Designing a minibinder against a Crossiella STAS domain protein

Our target is a STAS domain-containing protein from Crossiella, with this sequence: MNSATPQDHTPTAAGAAPMTVTVVSHPEGVVLTLVGEVDMLTTPDLRKTLKEVLSTEPPVIVLDLTEVDFFGSSGLAALAETHQQAGRTDLRVVTTSAAVLRPLHVTALDRLIGVFPTVTAALEAPV

We start from this 76-residue minibinder: SEEDEDTEILLEILREFLEEKNPEDLVYLVSFVVKNYPLSKEILKRIIEIVKESDDEELVKKMIKLLEPKLEEMEQ

Backbone model:
Amino acid sequence: MNSATPQDHTPTAAGAAPMTVTVVSHPEGVVLTLVGEVDMLTTPDLRKTLKEVLSTEPPVIVLDLTEVDFFGSSGLAALAETHQQAGRTDLRVVTTSAAVLRPLHVTALDRLIGVFPTVTAALEAPV
Amino acid sequence: SEEDEDTEILLEILREFLEEKNPEDLVYLVSFVVKNYPLSKEILKRIIEIVKESDDEELVKKMIKLLEPKLEEMEQ
């Protein structure tokens, strides 16, 4: 009889996170890949990651939104803030989804932030 | 025209963003848009009308303070 010891529960990874951010370095720049929804609940993590990557002063940041299903005002504000804080870093977005393209177009953010159909195109584009 | 279609999409998206209950990001985003995208007097009036539909009185006050000076500029 020896199972009275308290134990920390191992977190179960079976539950999906509402949004995930993956960061991969390339010779041309840094690619952030997002999966899920970008809203008021998930954007704080995106902002934190963008700020951390910006601090390394890469020539290019590619934000890959290909797997993003929702992109609300929080996401747009984060992009606008990042663009204004970018210094010499060029912020680029990858998406083909109308759910992301339409808000970018009507806010004119797509005139300030390059939008590309693929990560390869975004990494190869000249500065 | 393409500009008229963009206007209707902008106004629809504004209504959606007002429902997100995220006033600080919305105020920032609208400030960014009015600074960087030349809006007509008519579009500004329509934006103000839509903002006034919100029951968030503090958001409405902040947005009107942002938008009305821009409208006054265009009357000169």

Every structure and outcome here is a computed prediction, with no measured affinity behind it.

The first step is I9E/S31A/N36H. Ile9, on the binder's first helix, rests against the target's Val106, while Ser31 and Asn36, on the second, make no lasting contact. Together the mutations are predicted to improve binding, and this becomes the current lead. Glu9 keeps the Val106 contact and His36 reaches the target's Leu112. The binder's Ile13 also meets Val106, and its Glu16 forms a salt bridge with the target's Arg102. Added packing and charge pairing may both contribute.

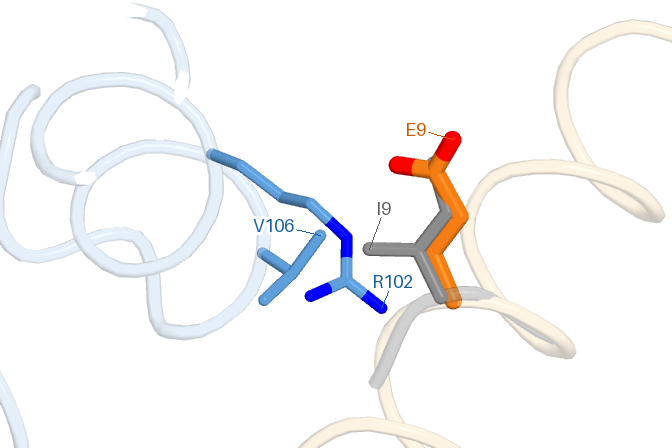
I9E beside the target's Arg102 and Val106, with the old side chain gray, the new one orange and target residues blue. Each close-up shows one of several predicted models, with close polar atoms joined by dashes; the description keeps to bonds found in a majority of the models.

Next comes D6I/L10I/K21A/Y28H. Asp6 and Lys21 only graze the target, Leu10 touches its Val106, and Tyr28 lies across its Ala77, Ala80 and Glu81. Predicted affinity falls sharply, so we keep the current lead. Ile10 holds its contact, but Ile6 finds no partner and His28 merely brushes Glu81. Uncovering the target's two alanines is a plausible cost.

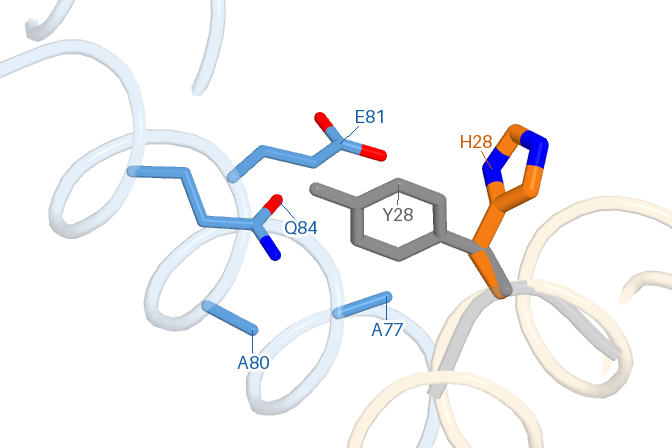
Y28H with the target's Ala77, Ala80, Glu81 and Gln84.

Now take F17D/E20Y/N22S/L29E. Phe17 and Leu29 both cover the target's Ser73 and Leu76, while Glu20 and Asn22 hydrogen-bond to its Ser73 and Ser74, respectively. This is expected to be a far weaker binder, and we drop it. No reliable bound arrangement emerges, so we can only suspect the penalty of putting carboxylates against a leucine.

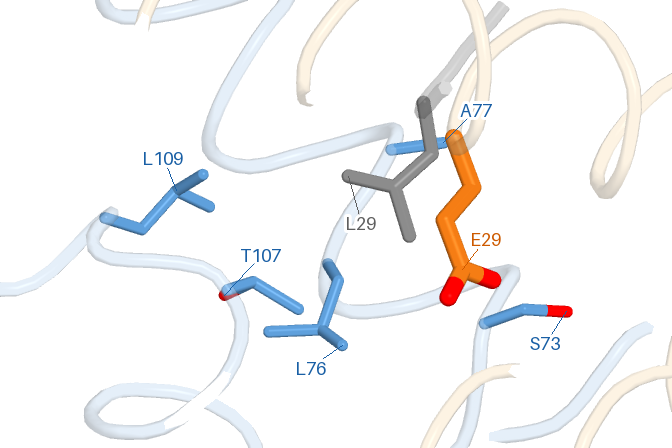
L29E, laid onto the earlier design's pose, near the target's Ser73, Leu76 and Ala77.

In E16Q/E20S/L29M, Glu16 starts out paired with the target's Arg102, Glu20 bonded to its Ser73, and Leu29 against its Ser73 and Leu76. The step is predicted to diminish binding greatly and is discarded. The binder shifts, with Met29 touching the target's Leu76, Ala77 and Thr107. Gln16 loses the salt bridge and Ser20 the hydrogen bonds, which the new packing may not repay.

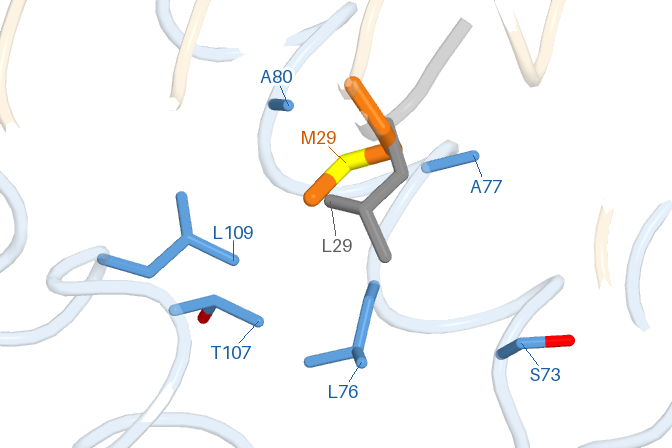
L29M among the target's Ser73, Leu76, Ala77 and Thr107.

We turn to D6E/E20L/F32L/Y37F. Asp6 skims the target's His105 and Val106, and Glu20 bonds to its Ser73. Phe32 spans the target's Ala80, His83, Gln84, Leu109 and Leu112, and Tyr37, in a binder loop, meets its Ala108 and Arg111. Predicted affinity falls a long way, and the current lead stays. In a shifted pose, Glu6 pairs with the target's Arg102 and Phe37 moves to Val106. Leu20 cannot make the old hydrogen bonds, and Leu32 leaves Ala80, His83 and Gln84, losses that perhaps outweigh the gains.

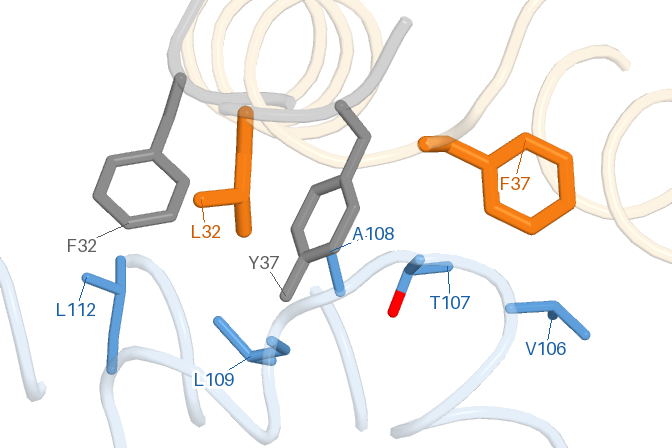
F32L and Y37F, with the old binder laid onto the new pose, near the target's Val106, Ala108, Leu109 and Leu112.

Consider F17A/Y28I/F32V, which removes three aromatic rings. Phe17 sits on the target's Gly72, Ser73 and Leu76, Tyr28 on its Ala77, Ala80 and Glu81, and Phe32 on the broad patch just described. The combination is predicted to boost binding and becomes the current lead. Ala17 makes a backbone hydrogen bond to Ser73, Ile28 keeps the tyrosine's partners, and Val32 retains the target's Leu109 and Leu112. The binder resettles, bringing its Asp6 to the target's Arg102 as its Glu16 lets go. Smaller nonpolar side chains may let the helices seat better, though we cannot credit any one mutation.

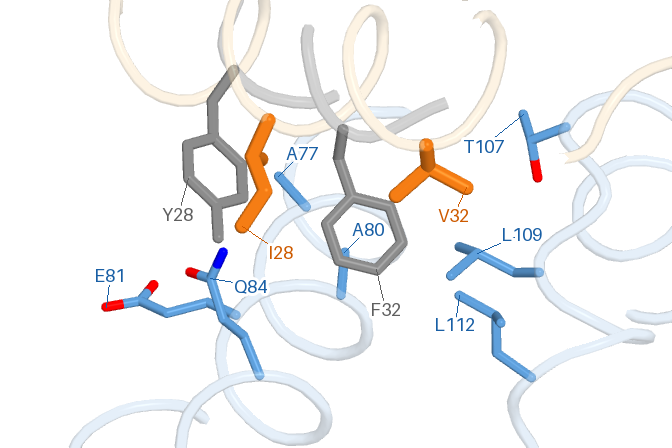
F32V and Y28I facing the target's Ala77, Ala80, Glu81, Leu109 and Leu112.

The next step is E3Q/D6E/E19A/D25T. Glu3 and Glu19 have no steady partners, Asp6 engages the target's Arg102, His105 and Val106, and Asp25 pairs with its Arg47 and touches its Ala77. Predicted affinity is essentially unchanged, so the current lead stands. Glu6 keeps His105 and Val106, and Thr25 lies against the target's Ser73 and Ala77. Neither makes a salt bridge, but a new hydrogen bond from the binder's Glu20 to the target's Ser74 backbone may compensate.

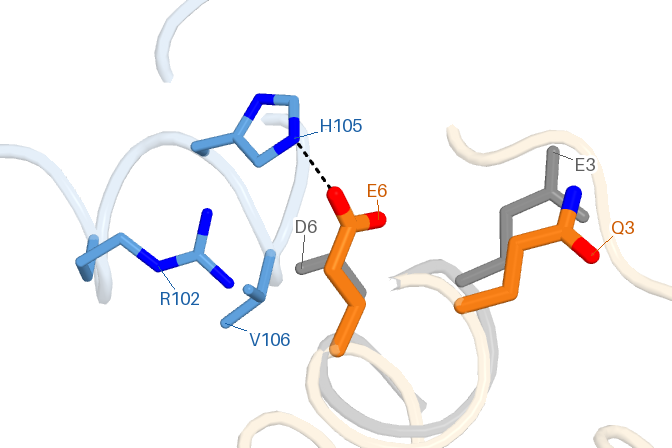
D6E and E3Q with the target's Arg102, His105 and Val106.

D6P/E9R/A17G changes only the first helix. Asp6 and Glu9 both pair with the target's Arg102, and Ala17 has its backbone bond to the target's Ser73. We expect a much weaker binder and set it aside. There is no trustworthy pose to inspect, but proline and glycine tend to destabilize helices, and Arg9 could repel Arg102.

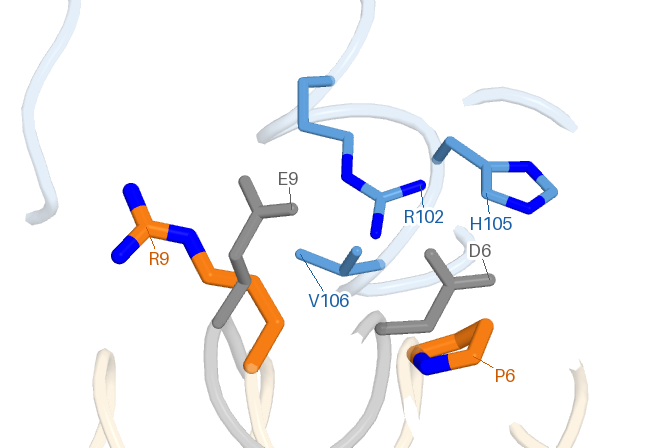
D6P and E9R with the target's Arg102, His105 and Val106.

Then we have L10M/E16D/L29F. Leu10 contacts the target's Val106 and Thr107, Glu16 bonds to its Ser73 backbone, and Leu29 nestles among its Ser73, Leu76 and Ala77. These mutations are predicted to impair binding severely and are not kept. Met10 retains only Val106, Asp16 hardly reaches Ser73, and Phe29 sits on Leu76 and Thr107. The binder's Ile28, Val32 and Val33 all lose contacts, as though the ring were propping the second helix away.

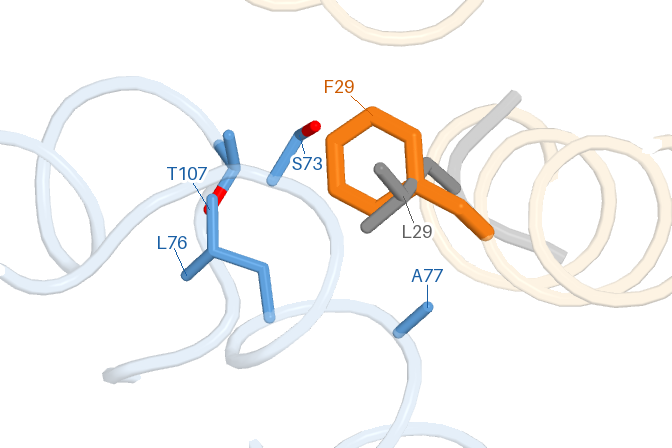
L29F among the target's Ser73, Leu76, Ala77 and Thr107.

Now for D6E/T7N/L18V/P38T. Asp6 engages the target's Arg102, His105 and Val106, Pro38 grazes its Arg111, and Thr7 and Leu18 have no steady partners. Predicted affinity rises, making this the current lead. Glu6 keeps the aspartate's interactions and adds packing against His105. The binder's Glu2 now pairs with Arg102 and its Tyr37 bonds to the His105 backbone, although hydrogen bonds to the target's Ser73 are lost. Glutamate's reach may help, but D6E appeared earlier in sets that brought no gain, so its companions may matter too.

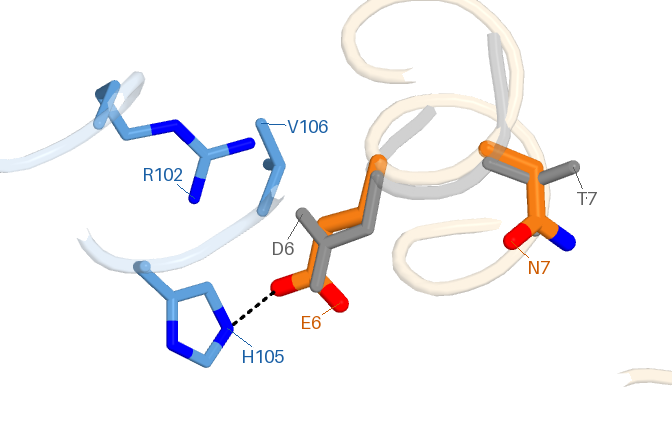
D6E and T7N with the target's Arg102, His105 and Val106.

Next is D25I/V33R/Y37F. Asp25 pairs with the target's Arg47, Val33 touches its Thr107, and Tyr37 hydrogen-bonds to its His105. The result is expected to be a far weaker binder and is rejected. Ile25 trades the salt bridge for packing, Arg33 makes only glancing contact, and Phe37 lacks the hydroxyl for bonding to His105. A long, charged side chain may fit poorly at position 33, though the lost polar contacts could contribute.

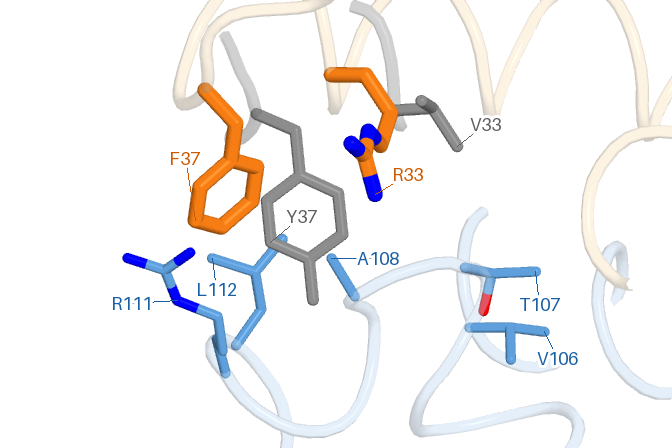
Y37F and V33R, with the old binder laid onto the new pose, near the target's Thr107, Ala108 and Arg111.

In V33A/K41E/P69D, only Val33 starts in steady contact, on the target's Thr107. Lys41 and Pro69 belong to the binder's third and fourth helices. Predicted binding holds about level, and we stay with the current lead. Ala33 scarcely reaches Thr107, suggesting that this contact is dispensable.

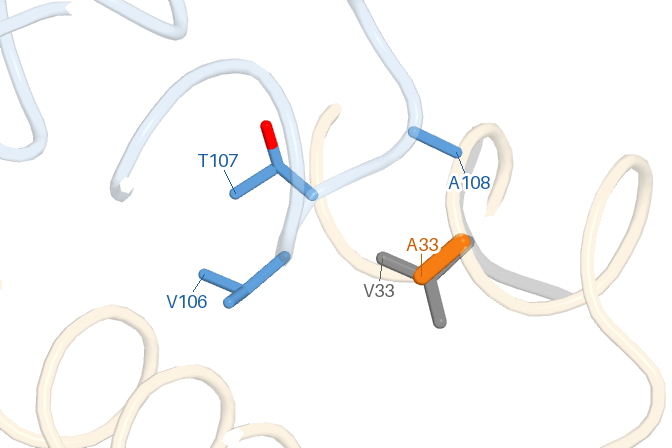
V33A beside the target's Val106, Thr107 and Ala108.

E6L/E16I/E20Q replaces three acids on the first helix. Glu6 engages the target's Arg102, His105 and Val106, Glu16 touches its Ser73, and Glu20 its Met40. Predicted affinity falls steeply, so the acids stay. Leu6 holds only Val106, Ile16 just skims Ser73, and Gln20 remains on Met40. Leucine can supply neither a salt bridge nor a side-chain hydrogen bond, which likely accounts for part of the loss.

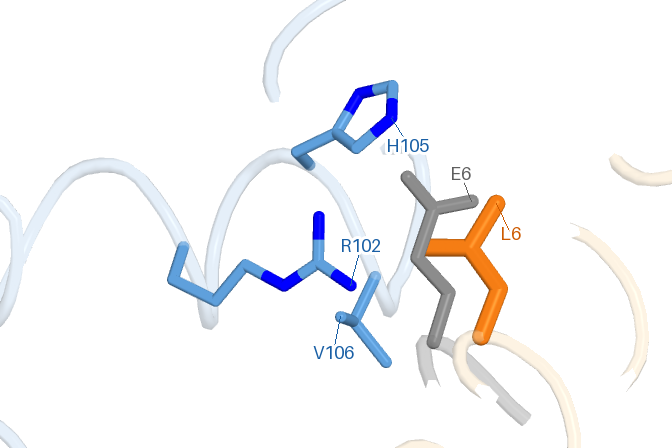
E6L beside the target's Arg102, His105 and Val106.

We move to E9Q/E16S/D25K/H36N. Glu9 and Asp25 pair with the target's Arg102 and Arg47, respectively, Glu16 touches its Ser73, and His36 meets its Arg111 and Leu112. The step is predicted to diminish binding and is not carried forward. Gln9 hydrogen-bonds to Arg102, Lys25 turns to the target's Ser74, Ser16 loosens, and Asn36 preserves the histidine's contacts. Poorer charge matching with the target's arginines is a reasonable explanation.

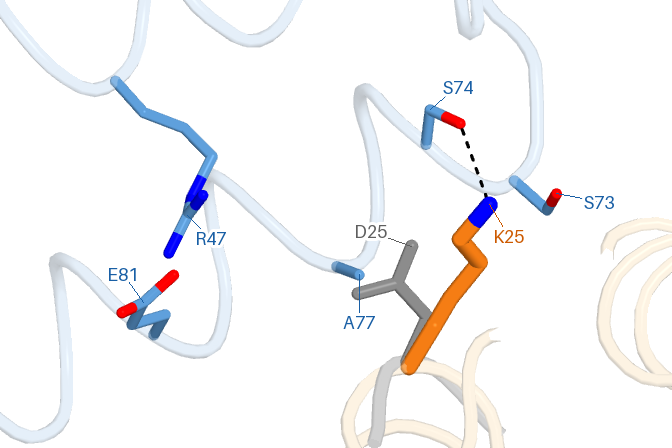
D25K with the target's Arg47, Ser74, Ala77 and Glu81.

Take L10F/I13L/E16R/E20Y. Leu10 rests on the target's Val106 and Thr107, and Ile13 fits among its Ser73, Leu76, Pro103 and Thr107. Glu16 and Glu20 touch the target's Ser73 and Met40. This set is predicted to impair binding heavily, and we leave it behind. The binder cannot be placed with confidence, so contacts offer no explanation, though added bulk and lost negative charge are both suspects.

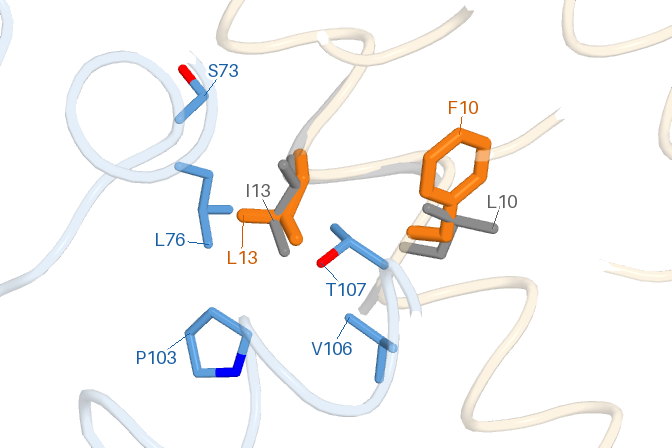
I13L and L10F with the target's Leu76, Pro103, Val106 and Thr107.

Our next combination is E9P/E20S/L29M/Y37A. Glu9 pairs with the target's Arg102, Glu20 touches its Met40, Leu29 covers its Ser73, Leu76 and Ala77, and Tyr37 bonds to its His105. Predicted affinity falls substantially, leaving the current lead in place. Met29 exchanges Ser73 for the target's Thr107, while Ser20 and Ala37 almost lose touch. Salt bridges to Arg102 vanish from binder positions 2, 6 and 9, hinting that proline disturbs that whole stretch of helix.

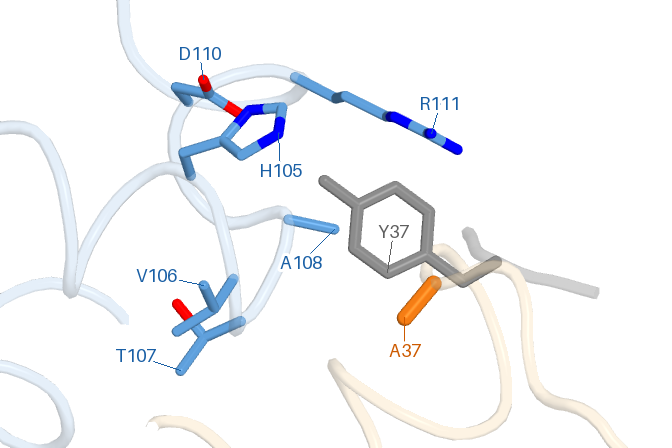
Y37A near the target's His105, Val106, Ala108 and Arg111.

Now consider V33S/Y37A/I64V. Val33 touches the target's Thr107, and Tyr37 bonds to its His105 while lying against its Val106, Ala108 and Arg111. Ile64, on the fourth helix, has no steady partner. We expect about an equally strong binder, and the current lead remains. Ser33 and Ala37 make only faint contact, while the binder's Glu20 regains a hydrogen bond to the target's Ser73. The tyrosine thus seems less important than its contacts suggest, and the previous step's loss probably owes more to the other mutations.

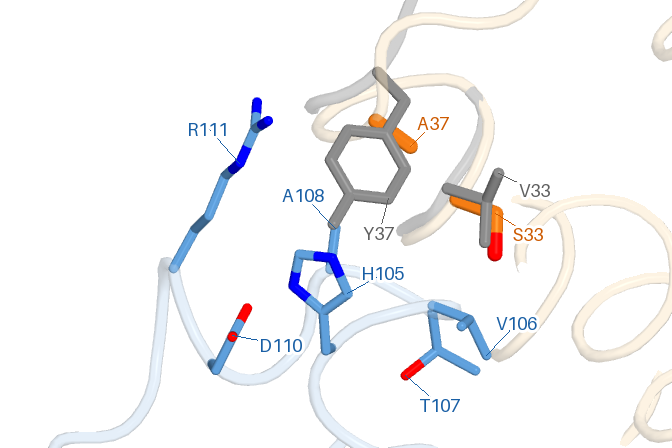
Y37A and V33S near the target's His105, Thr107, Ala108 and Arg111.

In E2M/L29V/V32L, Glu2 begins paired with the target's Arg102, Leu29 against its Ser73, Leu76 and Ala77, and Val32 against its Ala108 and Leu112. The mutations are predicted to diminish binding sharply and are dropped. Met2 disengages, Val29 touches only the target's Thr107, and Leu32 meets its Thr107, Leu109 and Leu112. Valine may be too short to fill the space at position 29, and the missing salt bridge could add to the cost.

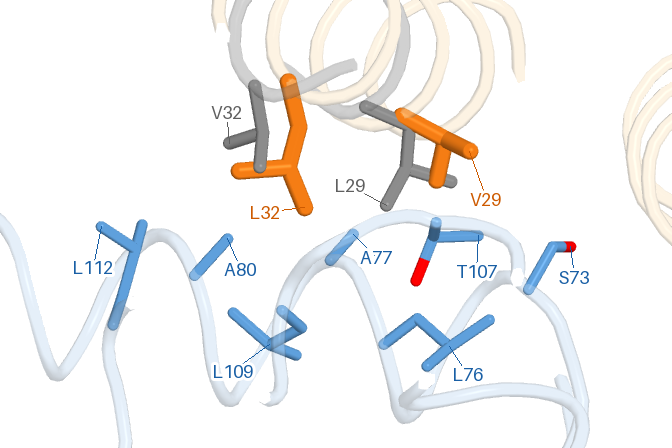
V32L and L29V with the target's Leu76, Ala77, Thr107, Leu109 and Leu112.

Then comes L10M/D25N/L29S. Leu10 lies on the target's Val106 and Thr107, Asp25 pairs with its Arg47, and Leu29 covers the patch around its Leu76. Predicted affinity falls drastically, and the variant is not adopted. No dependable pose emerges, but a small polar serine would plausibly leave that largely nonpolar patch unfilled.

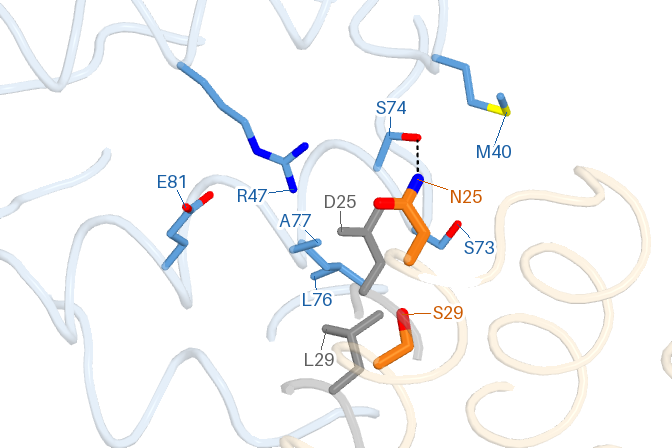
D25N and L29S with the target's Arg47, Ser73, Leu76 and Ala77.

The best design overall carries I9E/S31A/N36H, F17A/Y28I/F32V and D6E/T7N/L18V/P38T, and is expected to be a much stronger binder than the start, with a confidently modelled interface. Its sequence is: SEEDEENEELLEILREAVEEKNPEDLVILVAVVVKHYTLSKEILKRIIEIVKESDDEELVKKMIKLLEPKLEEMEQ

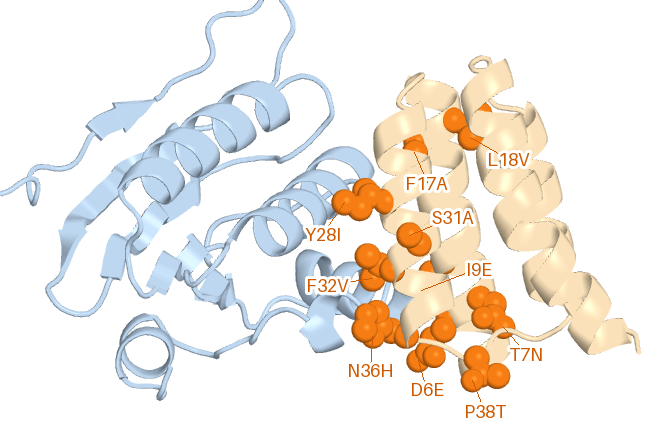
The final complex, with the target pale blue, the binder pale orange and side chains that differ from the start as orange spheres.

So what does this target want? Because the mutations come in groups, our answers are inferences. The predictions favor acids at binder positions 2, 6 and 9, facing the target's Arg102, with position 6 also bonding to its His105. They favor aliphatic side chains in the middle: Leu10 on the target's Val106 and Thr107, Ile13 and Leu29 around its Leu76, and compact Ile28 and Val32 toward its Ala80 and Leu112, alongside a small residue at position 17. The binder's His36 extends the contact to the target's Arg111 and Leu112.

Every set that replaces the binder's Leu10, Glu16, Glu20 or Leu29 lowers predicted affinity, even when the replacement is similar. By contrast, the Asp25 salt bridge and the Val33 and Tyr37 contacts can be given up in some combinations. The predictions argue against proline in the first helix, nonpolar residues at position 6, leucine at 32, added positive charge along the interface, and any tested change to the size or polarity of Leu29.